Engineer: The target is small ribosomal subunit protein bS20 from Lactobacillaceae: MPVIKSAIERMRTNEEARKKNASQKNEMRSAIKKFEKAEASGADDLDSAYRDAVAAIDHAKSKGLIKANNANRKKSHLANRLAKNDN

The starting binder is an antibody Fv: VH: QVQLVQSGAEVKKPGASVKVSCRASGYTLDYAVVSWVRQAPGQGLEWMGWIITGDDRRDYSQKLQGRVTMTTDTSTNTVYMELRTLQSDDTAVYYCARREFSLGSYDDPYEVHVWGQGTTVTVSS VL: DVVMTQSPLSLPVTLGQPASISCRSSQSLVDSDGITWLNWFQQGPGQSPRRLIYKASNRDSGVPDRFSGSGSGTDFTLKISRVEAEDVGVYYCMQTMQSPHTFGGGTKVEIK

Predicted starting complex, target first:
């Protein structure tokens, strides 16, 4: 039954992709959370945490995990938060 | 210690443009927010906007919409503010500013907000 | 826009006496994380401004401990416990809670 075997292979491949995508999205979310934590505490690594969060967002976009509009919105939010600290 | 050194005073006619530079010395600008603030003679402070070095994100005061542009040159560690279509009420001292972290003692790190020396722009007919 | 209202406009003080400057915002300056986005600045005669206080109550490095900031929400105070000659100048509050960032009108502190 080629159709049944092909459907089973597709289900297994989809689950592996789902787990990988979730792990890569968690890396982006962790970088964003690290920036927010540095912002709240006034840590001296705020600028580098901003750079790392932007890089993680761009990485997720390049892998197709988030769309360009979503990536731009996330970066704009981080930029506005960073700017509150520099004025 | 970071110092912000601004370009010199300018005298302009209405309708012209001015481009003020703000150069960081003693430290490389790397994903830093640089803000611009102006002060008309005898008046208070007015926020103009900010730009983030390294990724070109920026926000401008709506009052100046369409007339202000902020840019960076990372190779010279410099931020620029250009104000176009100058009017007499644009006469002011223009300041750039940014936050700096500096290591104090081992267990007493500190934060300071650094301002440039100001650039006087006079718009007169 | 968030309107920042300072009082008084002019504050003559005697050396060694306390001074208190009020700042009120037209909207809350507290964000969803509980951070209060209110700064205080001092500008001496002929000088660039300098930040004294950030996030309502934190002194910038090098700011003497006679300066203190307090308040939350929409009502804020800058206090100088004992005014010294070097404290003359104009004091501004500023909000960075939302764009456009806005300053108060200033309070001129002078020795009488």
């Amino acid at each position: 039954m080629p159709v049944i075997k092909s459907a089973i292979e597709r289900m297994r491949t989809n689950e592996e992709a789902r787990k990988k995508n979730a792990s890569q999205k968690n890396e982006m979310r962790s970088a964003i959370k690290k920036f927010e934590k540095a912002e709240a505490s006034g840590a001296d690594d705020l600028d580098s945490a901003y750079r790392d969060a932007v890089a993680a967002i761009d990485h997720a976009k390049s892998k197709g995990l988030i769309k360009a509009n979503n990536a731009n919105r996330k970066k704009s939010h981080l930029a506005n938060r960073l700017a509150k600290n520099d004025n | 210690q970071v110092q912000l050194v601004q370009s010199g005073a300018e005298v302009k006619k209405p309708g012209a443009s001015v481009k003020v530079s703000c150069r960081a010395s003693g430290y490389t600008l790397d994903y830093a927010v640089v803000s611009w603030v102006r002060q008309a003679p005898g008046q208070g402070l007015e926020w103009m906007g900010w730009i983030i070095t390294g990724d070109d994100r920026r926000d401008y005061s709506q009052k100046l919409q369409g007339r202000v542009t902020m840019t960076t040159d990372t190779s010279t560690n410099t931020v620029y503010m250009e104000l176009r279509t100058l009017q007499s009420d644009d006469t002011a001292v223009y300041y750039c500013a940014r936050r700096e972290f500096s290591l104090g003692s081992y267990d007493d790190p500190y934060e300071v907000h650094v301002w440039g020396q100001g650039t006087t722009v006079t718009v007169s007919s | 826009d968030v309107v920042m209202t300072q009082s008084p406009l002019s504050l003559p003080v005697t050396l060694g006496q306390p001074a208190s400057i009020s700042c009120r915002s037209s909207q809350s300056l507290v964000d969803s994380d509980g951070i209060t986005w209110l700064n205080w600045f001092q500008q001496g005669p002929g000088q660039s401004p300098r930040r004294l206080i950030y996030k309502a109550s934190n002194r910038d490095s090098g700011v003497p401990d006679r300066f203190s900031g307090s308040g939350s929400g929409t009502d804020f105070t800058l206090k100088i416990s004992r005014v010294e000659a070097e404290d003359v100048g104009v004091y501004y509050c500023m909000q960075t809670m939302q764009s456009p960032h806005t300053f108060g009108g200033g309070t001129k502190v002078e020795i009488k």

How does it sit?

Analyst: All structures and binding outcomes here are computed, not measured, and numbering runs sequentially along each chain. The heavy chain covers the target's helical residues around Tyr50 and Ala79 and forms salt bridges with Asp47, Arg51 and Asp86. The light chain meets the target's Glu39, Arg81, Lys84 and Asn85. Both chains surround Asn87, the last residue of the target sequence.

Engineer: What does light-chain T96I, in CDR-L3, do?

Analyst: It is predicted to destabilize the complex. Thr96 hydrogen-bonds to the backbone of the target's Lys84 and packs against Lys84 and Asn87. The candidate has no reliable pose, but isoleucine is larger and lacks a hydroxyl, which may suit this polar spot poorly.

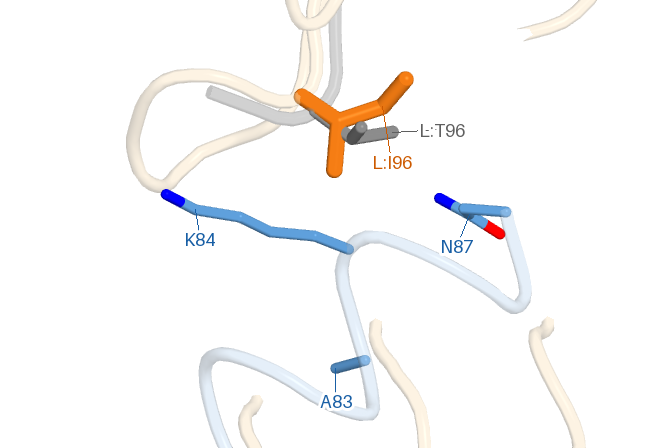
Light-chain T96I overlaid on the baseline pose, with the old side chain gray, the new one orange and the target's Ala83, Lys84 and Asn87 blue. In every panel, a dashed line is a polar contact in that particular model; a bond that most other predictions lack is treated as absent in the text.

Engineer: And heavy-chain R99H, in CDR-H3?

Analyst: The modelled interface deteriorates. Arg99 forms salt bridges with the target's Asp47 and Asp86, whereas the histidine candidate cannot be placed with confidence. Shorter and mostly neutral, histidine probably cannot span those carboxylates.

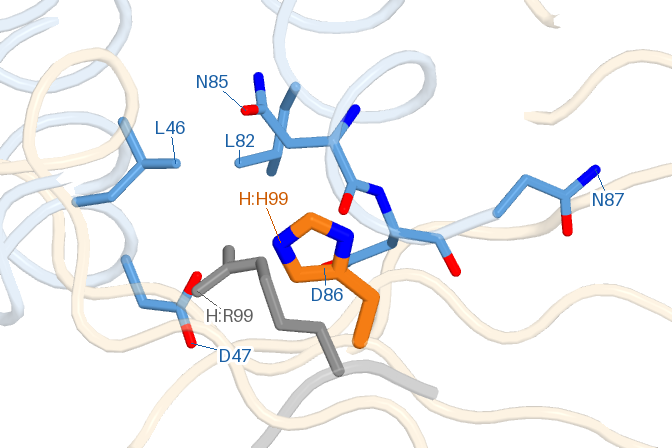
Heavy-chain R99H overlaid on the baseline pose, near the target's Asp47 and Asp86.

Engineer: How about heavy-chain Y110G, in the same loop?

Analyst: That edit is predicted to stabilize the complex and enters the baseline. Neither tyrosine nor glycine keeps a steady hold on the target, so contacts don't explain the gain. Glycine might let the loop settle differently.

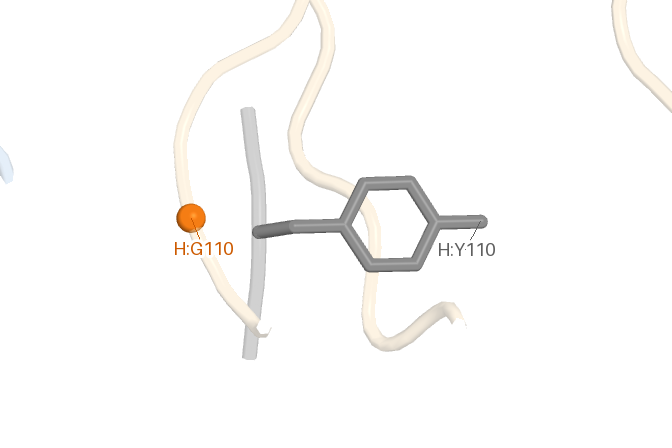
Heavy-chain Y110G, with no target residue near enough to draw.

Engineer: What happens with light-chain I35A, in CDR-L1?

Analyst: The modelled interface is essentially unchanged, and the baseline stays. Ile35 only grazes the target's Glu39, Ala40 and Arg81. Alanine makes no lasting contact, and light-chain Trp37 loses its packing on Glu39, so these peripheral touches seem to matter little.

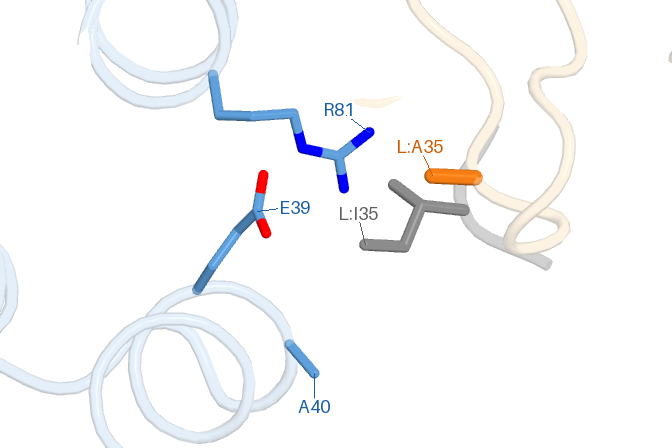
Light-chain I35A beside the target's Glu39, Ala40 and Arg81.

Engineer: And light-chain K55I, in CDR-L2?

Analyst: This candidate is predicted to destabilize the complex. Lys55 hydrogen-bonds to the target's Asn85 and to the backbone of Glu39. No dependable pose emerges with isoleucine, whose side chain cannot donate such bonds, a likely reason for the loss.

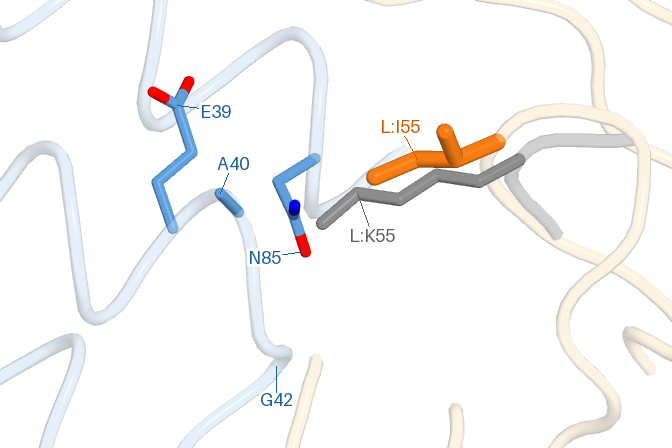
Light-chain K55I near the target's Glu39 and Asn85.

Engineer: What about heavy-chain R99S with heavy-chain H113N, both in CDR-H3?

Analyst: The modelled interface deteriorates sharply. In the baseline, Arg99 bridges the target's Asp47 and Asp86, while His113 bonds to the Asp86 backbone and rests on Asn87. The candidate's placement is uncertain. Serine lacks arginine's charge and reach, but the asparagine may share the blame.

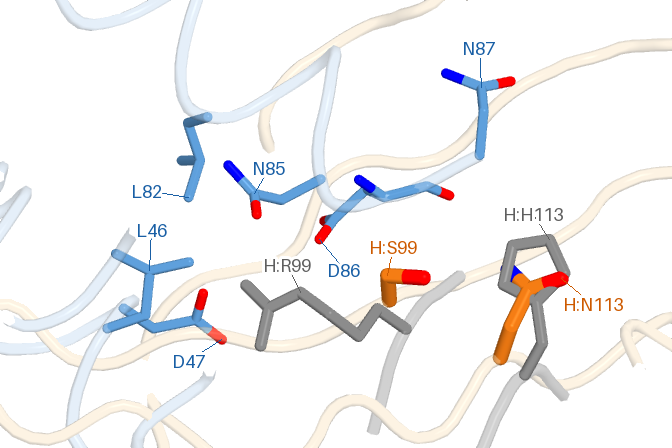
Heavy-chain R99S and H113N overlaid on the baseline pose, near the target's Asp47, Asp86 and Asn87.

Engineer: How does heavy-chain S35K, in CDR-H1, fare?

Analyst: It is predicted to destabilize the complex. Ser35 hydrogen-bonds to the target's Asn87. Lysine bonds to that residue's backbone and packs against it, but heavy-chain Arg98 loses its salt bridge to the target's Asp47. The longer side chain may be nudging the surrounding interface out of place.

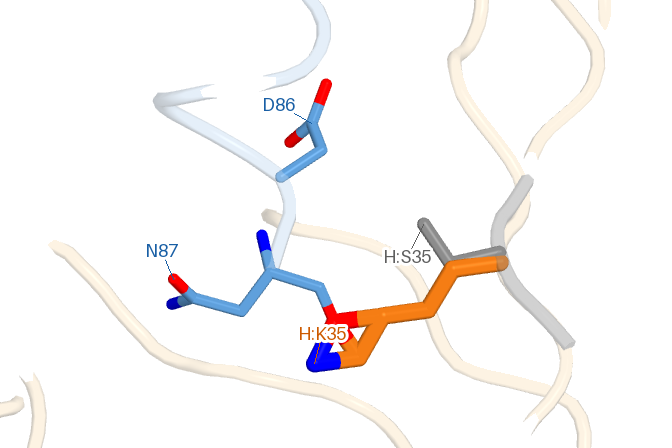
Heavy-chain S35K beside the target's Asp86 and Asn87.

Engineer: And light-chain H101Y, in CDR-L3?

Analyst: The modelled interface improves, so this candidate becomes the baseline. His101 hydrogen-bonds to the target's Asn87, whereas tyrosine bonds to the Lys84 backbone and packs against Lys84 and Asn87. Light-chain Thr96 trades its packing on Lys84 for a backbone hydrogen bond, and light-chain Trp37 slips off the target's Glu39. The larger ring probably fills this space better while still offering a polar tip.

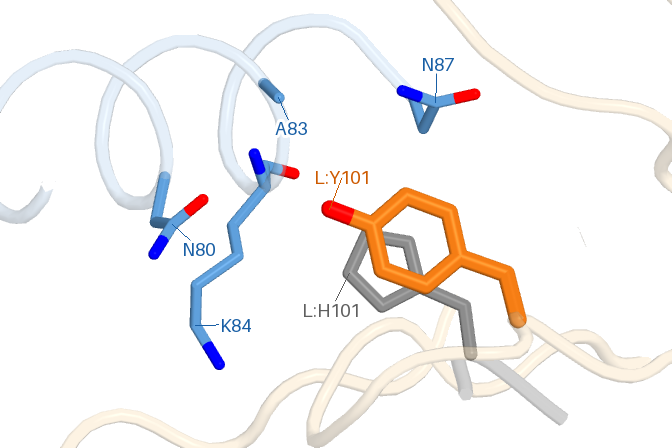
Light-chain H101Y beside the target's Lys84 and Asn87.

Engineer: What comes of heavy-chain D55E, in CDR-H2, with heavy-chain H113L?

Analyst: Together they are predicted to destabilize the complex. Glutamate keeps aspartate's hydrogen bond to the target's Tyr50 and adds packing, but leucine gives up histidine's bond to the Asp86 backbone and only brushes Asp86 and Asn87. Heavy-chain Arg57 also loses packing on the target's Ser76 and Ala79, and light-chain Thr96 its backbone bond to Lys84. Leucine is a plausible cause, though neither edit is isolated.

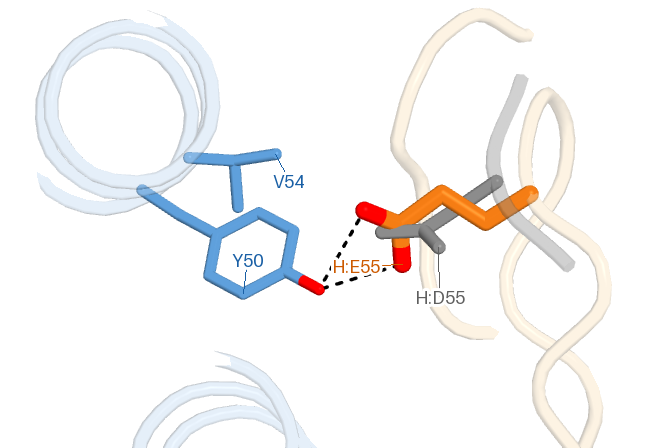
Heavy-chain D55E near the target's Tyr50 and Val54.

Engineer: And light-chain I35E with light-chain W37Q, both in CDR-L1?

Analyst: Here the modelled interface deteriorates severely. Position 35 stays marginal, grazing the target's Ala40 instead of Arg81. Trp37 lies against the target's Lys84 and Asn85, and glutamine keeps only Lys84. On the light chain, Asp31 switches its salt bridge from Arg81 to Lys84, Thr96 and Met97 lose backbone bonds to Lys84, and Asp33 ends up near the target's like-charged Glu39. The lost ring and the added negative charge could both contribute.

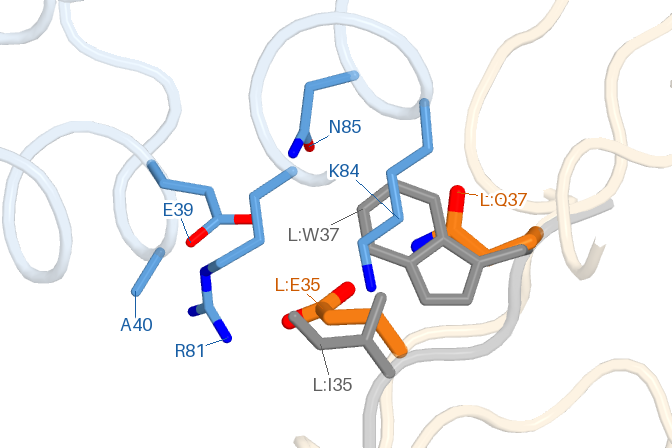
Light-chain I35E and W37Q near the target's Glu39, Ala40, Arg81, Lys84 and Asn85.

Engineer: What does heavy-chain V33G, in CDR-H1, do?

Analyst: It is predicted to destabilize the complex greatly. Val33 nestles against the target's Leu82, Ala83 and Asp86. With glycine there is no trustworthy pose, and removing the side chain presumably leaves a hollow over this partly hydrophobic patch.

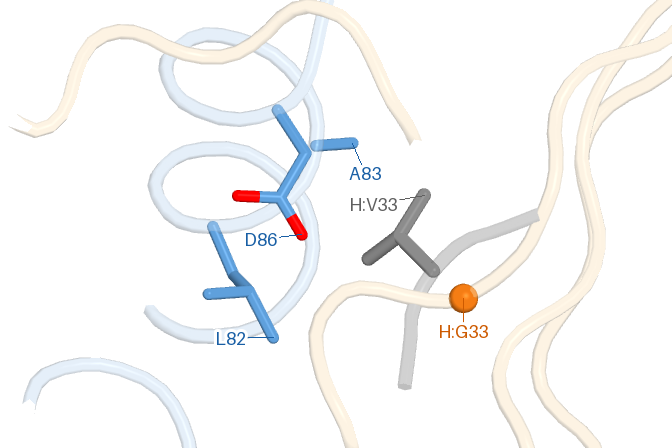
Heavy-chain V33G overlaid on the baseline pose, by the target's Leu82, Ala83 and Asp86.

Engineer: How about heavy-chain F101L, in CDR-H3, with light-chain T96K?

Analyst: The modelled interface deteriorates. Phe101 packs on the target's Asp44, while leucine merely skims Asp47. Lys96 reaches further than threonine, bonding to the backbones of the target's Ala83, Asp86 and Asn87. Despite other gains nearby, heavy-chain Ser35 and His113 lose their hydrogen bonds, and light-chain Met94 leaves Asn87. New contacts apparently displace established ones, although either edit could be responsible.

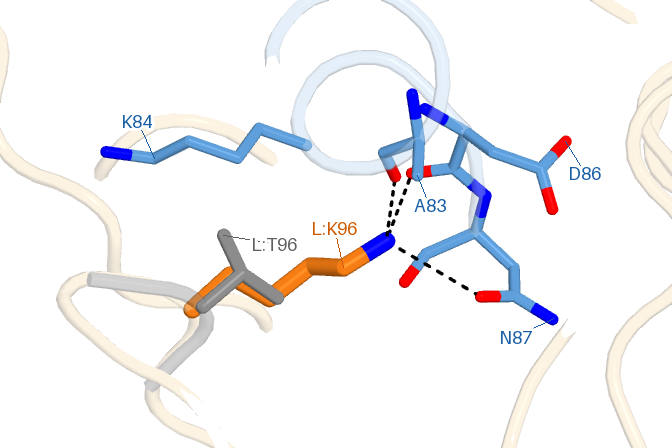
Light-chain T96K among the target's Ala83, Lys84, Asp86 and Asn87.

Engineer: And heavy-chain R57M, in CDR-H2, with heavy-chain E100I, in CDR-H3?

Analyst: This pair is predicted to stabilize the complex, and both edits join the baseline. Arg57 packs on the target's Lys75, Ser76 and Ala79, putting its positive charge near that lysine. Methionine keeps the packing without the charge, though it forgoes a hydrogen bond to Ser76, and heavy-chain Trp50 gains contact with the target's Asn80. Position 100 has no steady contact before or after. Relieved repulsion is a reasonable inference, but E100I may contribute indirectly.

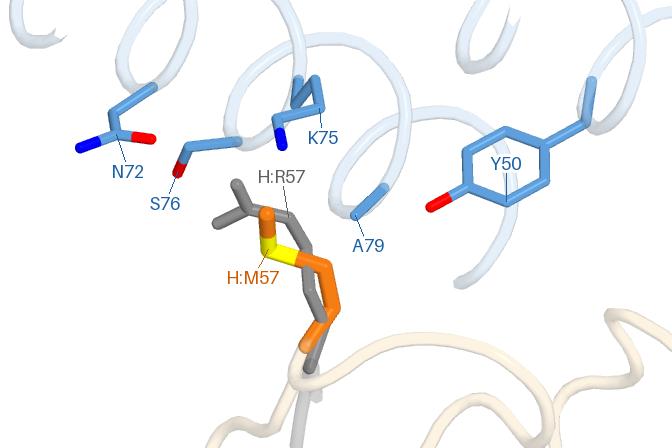
Heavy-chain R57M beside the target's Lys75, Ser76 and Ala79.

Engineer: What about heavy-chain R99L?

Analyst: The modelled interface deteriorates drastically, and no convincing pose remains. Leucine cannot replace arginine's salt bridges to the target's Asp47 and Asp86. Together with the histidine and serine candidates, this suggests the site needs a long, positively charged side chain.

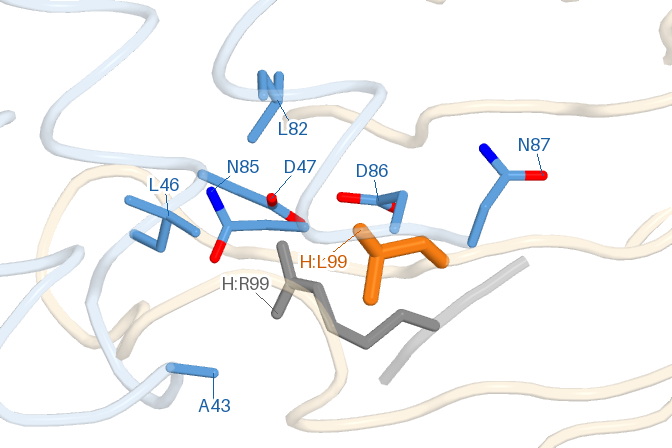
Heavy-chain R99L overlaid on the baseline pose, near the target's Asp47 and Asp86.

Engineer: And heavy-chain I52V, in CDR-H2, with heavy-chain R98Q, in CDR-H3?

Analyst: They are predicted to destabilize the complex. Ile52 touches the target's Tyr50 and Ala79, but the shorter valine reaches only Tyr50. Glutamine loses Arg98's salt bridge to the target's Asp47. Either loss could account for the result.

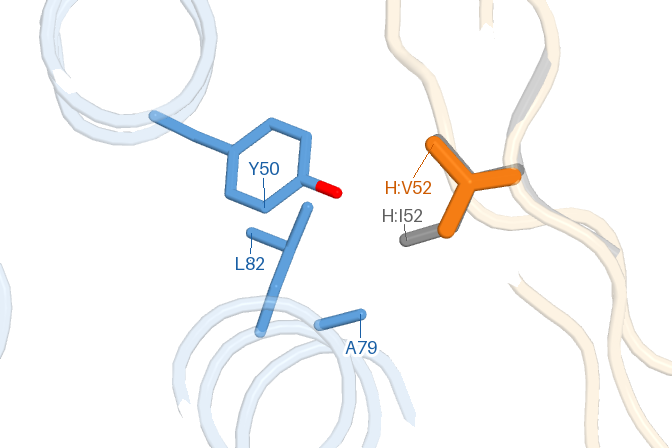
Heavy-chain I52V near the target's Tyr50 and Ala79.

Engineer: Which design comes out best overall?

Analyst: The one carrying heavy-chain R57M, E100I and Y110G with light-chain H101Y. Its modelled interface improves greatly over the start, though confidence in that interface is only moderate. Its sequence is: VH: QVQLVQSGAEVKKPGASVKVSCRASGYTLDYAVVSWVRQAPGQGLEWMGWIITGDDMRDYSQKLQGRVTMTTDTSTNTVYMELRTLQSDDTAVYYCARRIFSLGSYDDPGEVHVWGQGTTVTVSS VL: DVVMTQSPLSLPVTLGQPASISCRSSQSLVDSDGITWLNWFQQGPGQSPRRLIYKASNRDSGVPDRFSGSGSGTDFTLKISRVEAEDVGVYYCMQTMQSPYTFGGGTKVEIK

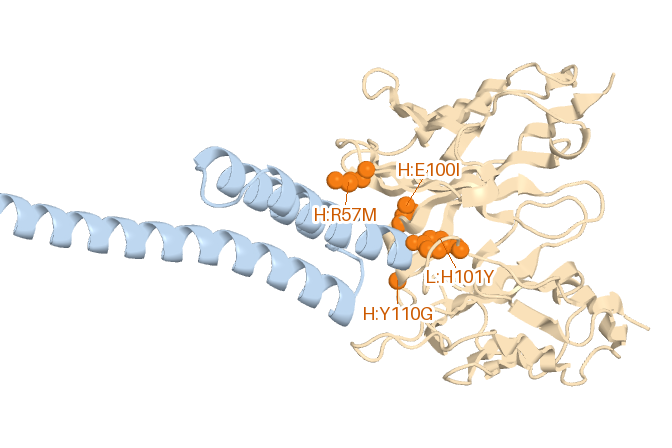
The final complex, with the target pale blue, the binder pale orange and the side chains that differ from the start as orange spheres.

Engineer: So what does this target want from a binder?

Analyst: The predictions favor arginine at heavy-chain 99, facing the target's Asp47 and Asp86, and hydrophobic packing from heavy-chain Val33 against Leu82 and Ala83. Around the target's Lys84 to Asn87, they favor well-fitted hydrogen-bonding side chains: heavy-chain Ser35 and light-chain Lys55, Thr96 and Tyr101. Glycine is preferred to tyrosine at heavy-chain 110, for reasons the contacts don't reveal.

More tentatively, since the evidence comes from paired edits, they favor an uncharged side chain at heavy-chain 57 beside the target's Lys75, and keeping heavy-chain Ile52, Arg98, Phe101 and His113 and light-chain Trp37. They argue against removing the charge that faces the target's aspartates, hollowing out the packing, swapping hydrogen-bond donors for hydrocarbon, or crowding Asn87 with long side chains.